The target is the thiol reductase thioredoxin of Aerococcus: MTDYTFQDFVDRAEEWQAGQALDAIHSDQSYYVFLGRPTCGFCRRFVPKLTAAMERTGQAVYYVDSSNGLDPALRNLRERGEVYTVPSLVKLGQGQIYNFRADSSDSQESIEGYLES

The starting design is an antibody Fv: VH: DVQLQESGPSLVKPSQTLSLTCSVTGDSVSSGSWSWIRKFPGNRLEYMGYVNFLGGAFYNPSLKSRISITRDTSKNQYYLDLNSVTTEDTATYYCANDYLSYWGQGTLVTVSA VL: DIVLTQSPATLSVTPGNSVSLSCRASQSDDYYAHWYQQKSHESPRLLIKATDRLNSGIPSRFSGSGSGTDFTLSINSVETEDFGMYFCQQFVESGATFGGGTKLEIK

This is the structural model for those sequences.
């Protein structure tokens, strides 16, 4: 049973500014990025399962805080990744960004599947 | 170019299961999420649900477990099953991609005795 | 649940005039609205994505704006091919929701 909080996730994830995520799209490596915010109830449902999935898979996940909807870099990132709702999990790098269409009702096993993809 | 095409019966009797197929070309069903939408007489659109790239499905709560959306990645198709239909399920049914930017042409399904 | 309320239900316009169509969301949790045109016997056609981004192949007389709960589709100098239904849409966790539509018709 997971008992992770949103803060537990934040403590385990490396937080990026949206501009860092945009830059990482051009990297030779791929990165898994969670977009969300602590005031979002759906995000708070998703994040404990995401944190448990990170522990089980060993996959690093980066965090972009979606709280500032007026941030031009965040808007750009969300438009490129077709991130219209949060919580959202994307894979980016190698010139690409892929949105898994994660949903707060996803099981931990489904989230593990995203992180292994 | 992504193209979607609905197929299935145009007439279904009440209490039967409405079953539709969406055939996808120009993209792989296994790499994205795929939706069903319907339009009732009177121009009301209703999002019905989607199947994701792992084959998990998510449904509009108003359809009360009567709905099933599945896929067959080997045929590059995905499917709608709507159980226990009534005349209120008469609508034009559309398949669409996960961002609703590509739509099939739609198929009218009439539920009538 | 998010409810999208479109107004007016019907808008009569003489070709060449400009119009604005309204969409109001019941909650302000989403930053984006998308707009679709549907003519008789056709599938919906995406016009505006992410509130103000014109979709590829859509004439520049269409534009979108808004924030929070209030969104607008504007058509500058309506042409005869523009008559039909217009829907706003938002993505939600369980998929998507649509407004009730505005019918644009010749005056």

Numbering runs sequentially along each chain, and residues without a VH or VL label belong to the target. None of these binders has been made or assayed; structures and outcomes alike are computed.

On one side of the site, target loop residue Tyr84 is surrounded by VL Tyr32, VL His34, VL Phe91 and VH Tyr99, next to the charged helix residues Arg75, Arg78 and Glu79. On the other, VH CDR2 covers Phe100, Gly113 and Tyr114. The target loop carrying Arg101, Asp103 and Ser104 meets both chains.

## Step 1: VH Y50S and VH Y99W

Together, VH Y50S and VH Y99W are predicted to bind far worse than the start. VH Tyr50 only grazes Arg101 and Asp103, while VH Tyr99 lies against Glu82, Tyr84 and Arg101. The variant cannot be placed reliably, and either the lost ring or the enlarged one could be responsible.

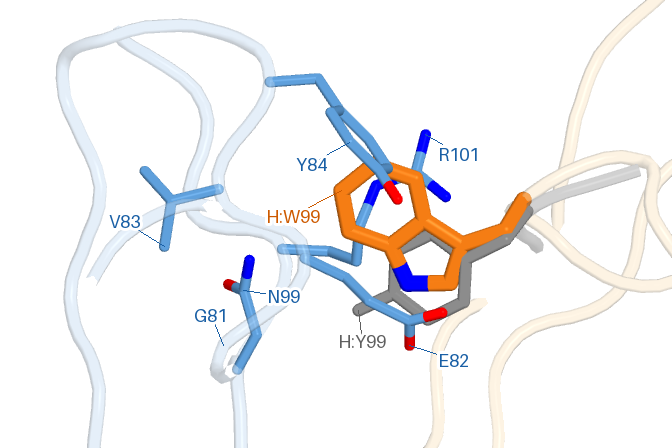
VH Y99W is overlaid on the earlier pose near Glu82, Tyr84 and Arg101, with the old side chain gray, the new one orange and target residues blue. Only one of the repeated predictions is pictured each time, with dashes for its possible hydrogen bonds; the description keeps to bonds found in a majority of the models.

## Step 2: VH F58V

VH F58V is predicted to be severely damaging to the starting design. The phenylalanine rests on Asp103, and with valine no dependable complex emerges. Lost packing surface may matter in this background, though that contact hardly explains so large a drop.

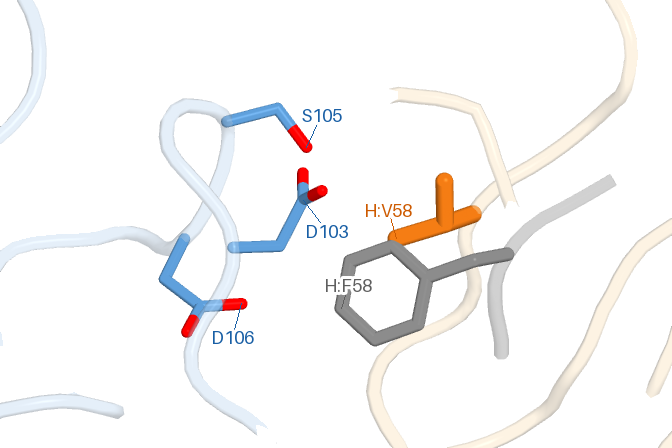
VH F58V is shown beside target Asp103, Ser105 and Asp106.

## Step 3: VH D98W

With VH D98W, predicted binding falls far below the start. The CDR3 aspartate lightly touches Arg101, and the mutant's pose is uncertain. A bulky indole may fit poorly here, and it removes a charge complementary to the arginine.

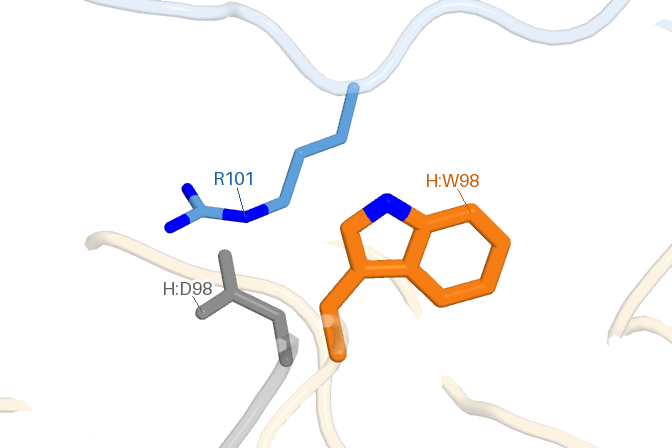
VH D98W appears with target Arg101.

## Step 4: VH L54H

The VH L54H variant is expected to bind much worse than the start. Leucine covers Gly113 and Tyr114, where the glycine leaves helix backbone accessible. Histidine gives no trustworthy model, but its polar ring is plausibly a poor match for that surface.

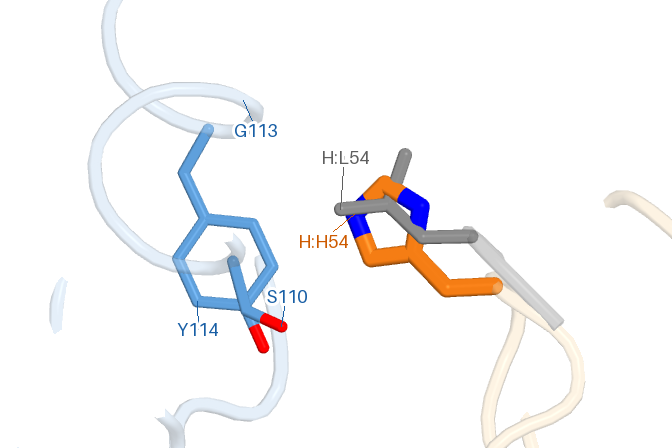
VH L54H is drawn with target Ser110, Gly113 and Tyr114.

## Step 5: VL D30E and VL Y32I

Combining VL D30E with VL Y32I is predicted to be highly damaging. In the start, VL Asp30 just reaches Tyr84 and Thr85, whereas VL Tyr32 packs against Tyr84. Losing the ring is a reasonable suspect, but the variant has no reliable pose and the two effects cannot be separated.

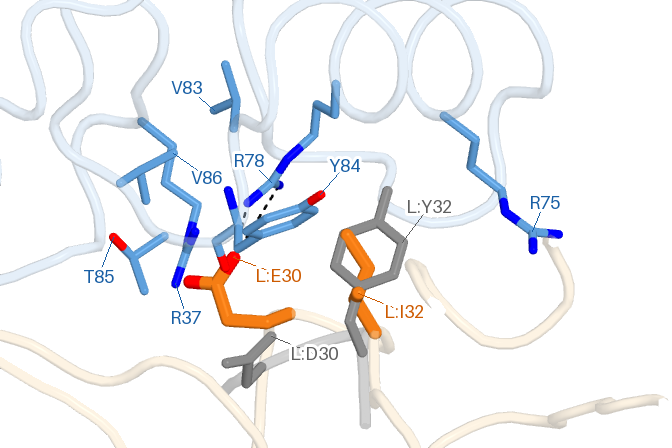
VL D30E and VL Y32I are shown near target Arg75, Arg78, Tyr84 and Thr85.

## Step 6: VH F53W

VH F53W sharply weakens predicted binding relative to the start. Phenylalanine sits against Phe100 and Tyr114 in an aromatic cluster. Tryptophan keeps the aromatic character yet leaves the docking uncertain, which suggests that size or shape is the problem.

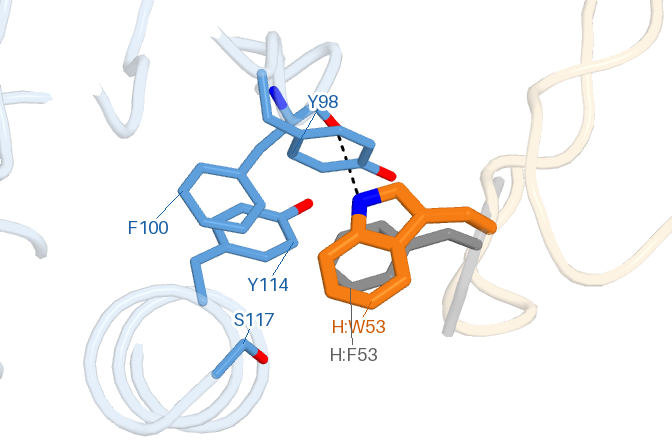
VH F53W appears among target Tyr98, Phe100, Tyr114 and Ser117.

## Step 7: VH N52M and VL A50H

The pair VH N52M and VL A50H is predicted to bind far worse than the start. VH Asn52 hydrogen-bonds to Tyr114, and VL Ala50 brushes Arg75, Glu79 and Tyr84. Methionine would probably forfeit that bond and histidine could crowd its neighbours, but there is no credible pose to check either idea.

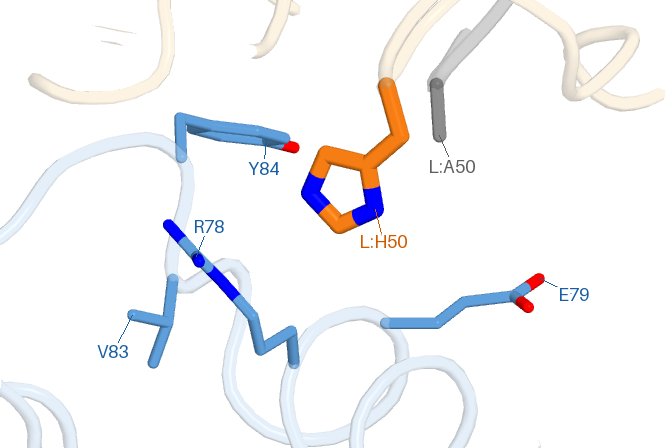
VL A50H is drawn with target Arg78, Glu79 and Tyr84.

## Step 8: VL H34D and VL F91L

Introducing VL H34D and VL F91L brings a large predicted loss against the start. Both original rings contact Tyr84, and the double mutant finds no convincing placement. Removing them together presumably strips away much of the enclosure around that tyrosine.

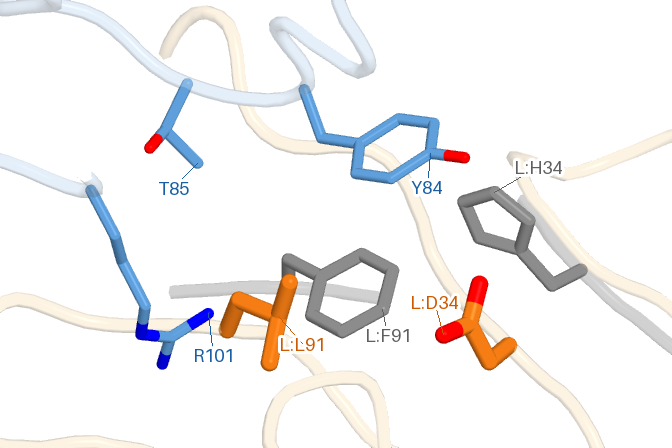
VL H34D and VL F91L are shown with target Tyr84, Thr85 and Arg101.

## Step 9: VH G32M and VH F53Y

VH G32M with VH F53Y is predicted to bind worse than the start. VH Gly32 skims Tyr98, while VH Phe53 meets Phe100 and Tyr114. The new contacts cannot be modelled with confidence; added bulk at the glycine or a hydroxyl in the aromatic cluster could each be costly.

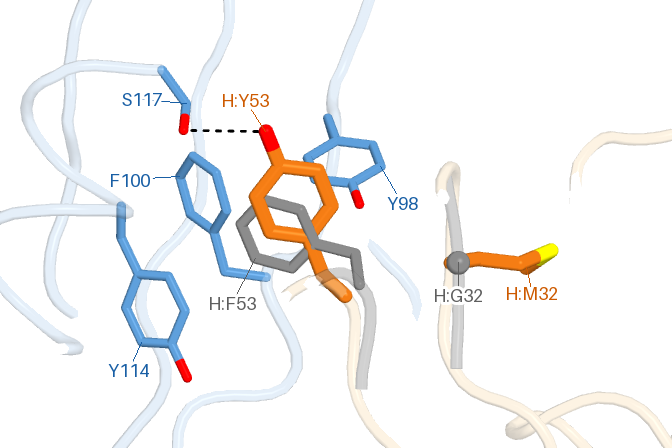
VH G32M and VH F53Y appear beside target Tyr98, Phe100 and Tyr114.

## Step 10: VL Y32N

VL Y32N is predicted to be strongly damaging, so the start remains the current lead. The tyrosine leans on Tyr84, and its replacement leaves the pose unresolved. A short polar amide probably cannot supply the packing face of a ring.

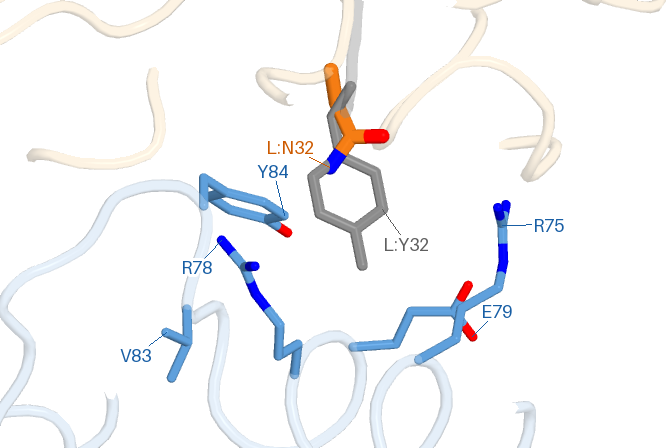
VL Y32N is overlaid on the earlier pose near target Arg75, Arg78 and Tyr84.

## Step 11: VL Y32F

VL Y32F is predicted to bind better and becomes the current lead. Phenylalanine keeps the Tyr84 contact and also packs against Arg75 and Arg78, while a close approach between the like charges of VL Arg53 and target Arg75 disappears. Set beside the isoleucine and asparagine variants, this suggests that the position needs the ring and does better without the hydroxyl.

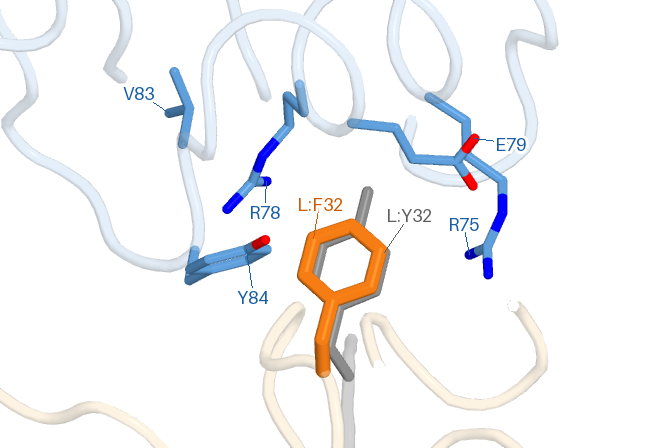
VL Y32F is shown with target Arg75, Arg78, Glu79 and Tyr84.

## Step 12: VL F91Y

Added to the current lead, VL F91Y is predicted to be advantageous and is kept. Either ring packs against Tyr84, so the contacts do not reveal why the hydroxyl helps.

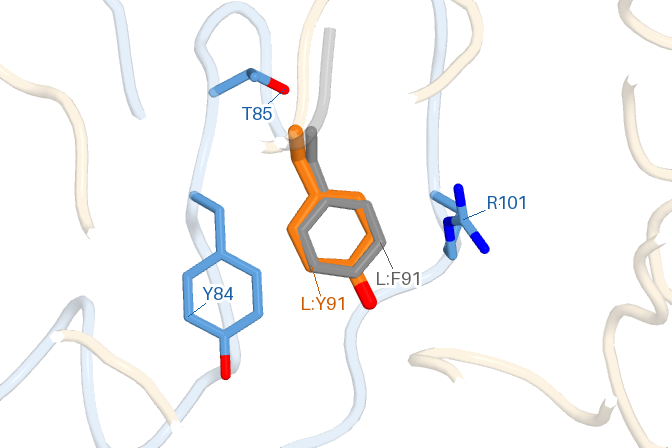
VL F91Y is drawn beside target Tyr84, Thr85 and Arg101.

## Step 13: VH F58V and VL H34F

VH F58V and VL H34F together improve predicted binding, and both join the current lead. VH Phe58 by now touches Asp103 and Asp106; valine retains only Asp103. VL Phe34 contacts Tyr84 as histidine did, perhaps offering it a more hydrophobic wall.

The same valine is predicted to be very damaging in step 2, so its effect may depend on the surrounding sequence, or VL H34F may outweigh its cost. Neither mutation can take the credit alone.

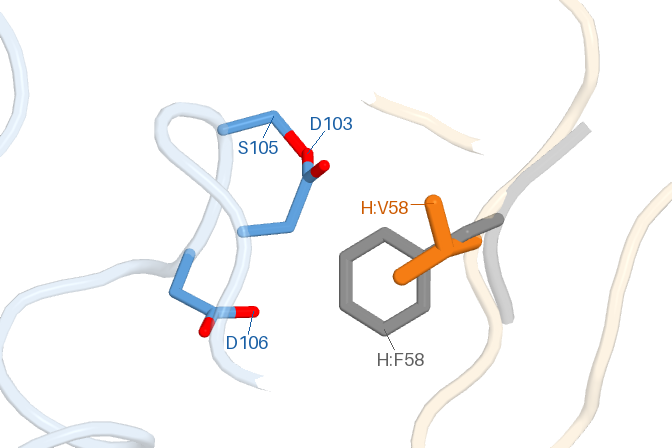
VH F58V appears with target Asp103, Ser105 and Asp106.

## Step 14: VH Y99F

Better binding is predicted for VH Y99F, which is carried forward. The ring still lies against Glu82, Tyr84 and Arg101, although the hydrogen bond to the Glu82 backbone goes, as does a salt bridge from VL Arg53 to Glu79. Those losses do not explain a gain. Possibly the hydroxyl costs more to remove from water than its bond repays.

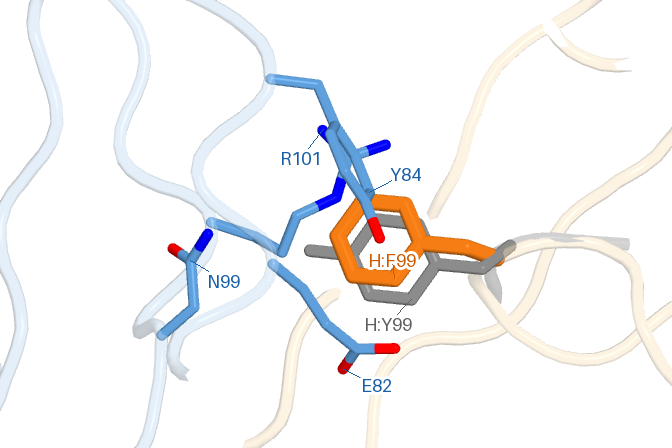
VH Y99F is shown among target Glu82, Tyr84 and Arg101.

## Step 15: VH F53L and VH F99E

A variant carrying VH F53L and VH F99E is predicted to bind worse than the current lead and is dropped. VH Phe53 now reaches Tyr98, Phe100, Tyr114 and Ser117, and leucine gives up Tyr114 and Ser117. VH Glu99 loses the ring's contacts with Tyr84 and Arg101 and puts a negative charge beside Glu82. Both changes look unfavorable, though their shares are unknown.

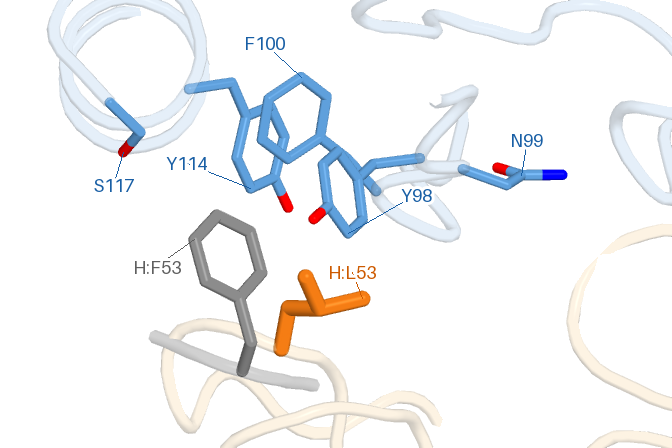
VH F53L is drawn with target Tyr98, Phe100, Tyr114 and Ser117.

## Step 16: VL Y91W

VL Y91W is predicted to be tolerated, with about the same binding, and the current lead keeps its tyrosine. The indole takes over the Tyr84 contact. There seems to be room for a larger ring, but no reward for it.

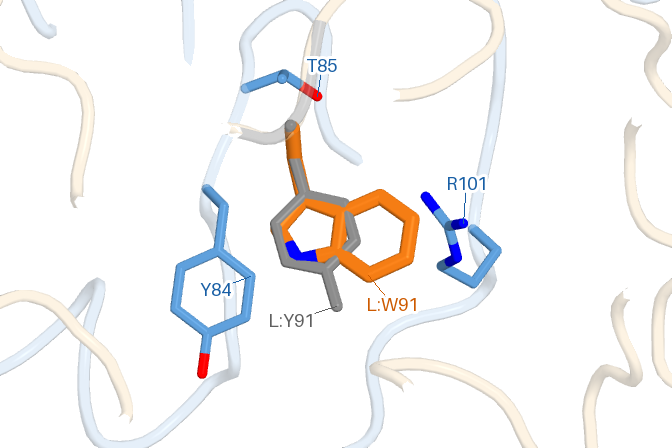
VL Y91W appears beside target Tyr84, Thr85 and Arg101.

## Step 17: VH D98L

VH D98L is predicted to be damaging and is not retained. In the current lead, the aspartate both packs against Arg101 and forms a salt bridge with it. Leucine preserves only the packing, and a new backbone hydrogen bond from VL Gly95 to Arg101 apparently fails to compensate. Taken with step 3, this points to the value of the negative charge.

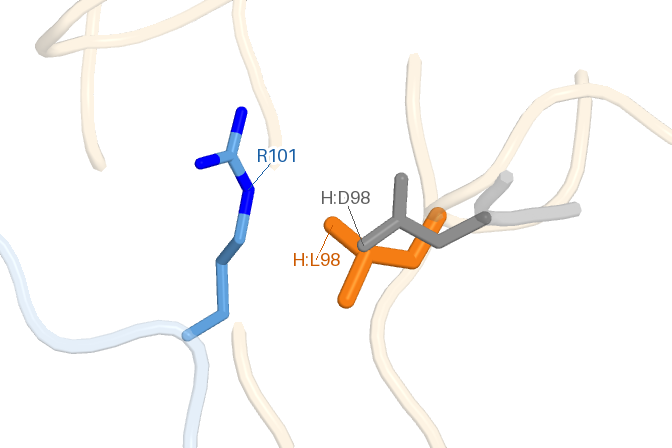
VH D98L is shown with target Arg101.

## The final design

The best design is the one from step 14, carrying VH F58V, VH Y99F, VL Y32F, VL H34F and VL F91Y. It is predicted to bind far better than the start, with a confidently modelled interface.

Its sequence is: VH: DVQLQESGPSLVKPSQTLSLTCSVTGDSVSSGSWSWIRKFPGNRLEYMGYVNFLGGAVYNPSLKSRISITRDTSKNQYYLDLNSVTTEDTATYYCANDFLSYWGQGTLVTVSA VL: DIVLTQSPATLSVTPGNSVSLSCRASQSDDYFAFWYQQKSHESPRLLIKATDRLNSGIPSRFSGSGSGTDFTLSINSVETEDFGMYFCQQYVESGATFGGGTKLEIK

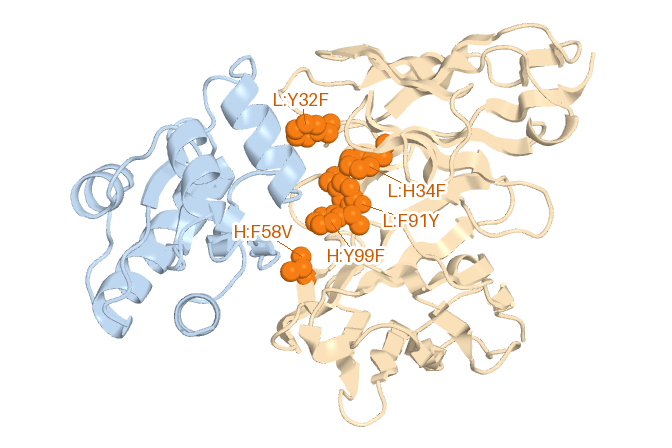
The whole final complex shows the target in pale blue, the binder in pale orange and the side chains that differ from the start as orange spheres.

## What this target wants

The predictions favor an aromatic enclosure around target Tyr84: phenylalanine at VL 32 and VH 99, tyrosine or tryptophan at VL 91, and probably phenylalanine at VL 34, which appears only in a paired change. Hydroxyls need judging position by position, since the models prefer one at VL 91 and none at VL 32 or VH 99.

They also favor VH Phe53 and VH Leu54 on the hydrophobic patch around Phe100 and Tyr114, and an acidic VH Asp98 opposite Arg101. In the final model, hydrogen bonds link VH Tyr50 to Arg101, VH Asn52 to Tyr114, VL Glu93 to Ser104 and VL Ser94 to Asp103, although no step isolates their contributions.

The predictions argue against a small polar residue at VL 32, tryptophan at VH 53, histidine at VH 54 and hydrophobic replacements at VH 98. Less directly, paired mutations warn against trading the rings around Tyr84 for aliphatic or acidic side chains. Valine at VH 58 is supported only alongside the reworked VL aromatic residues.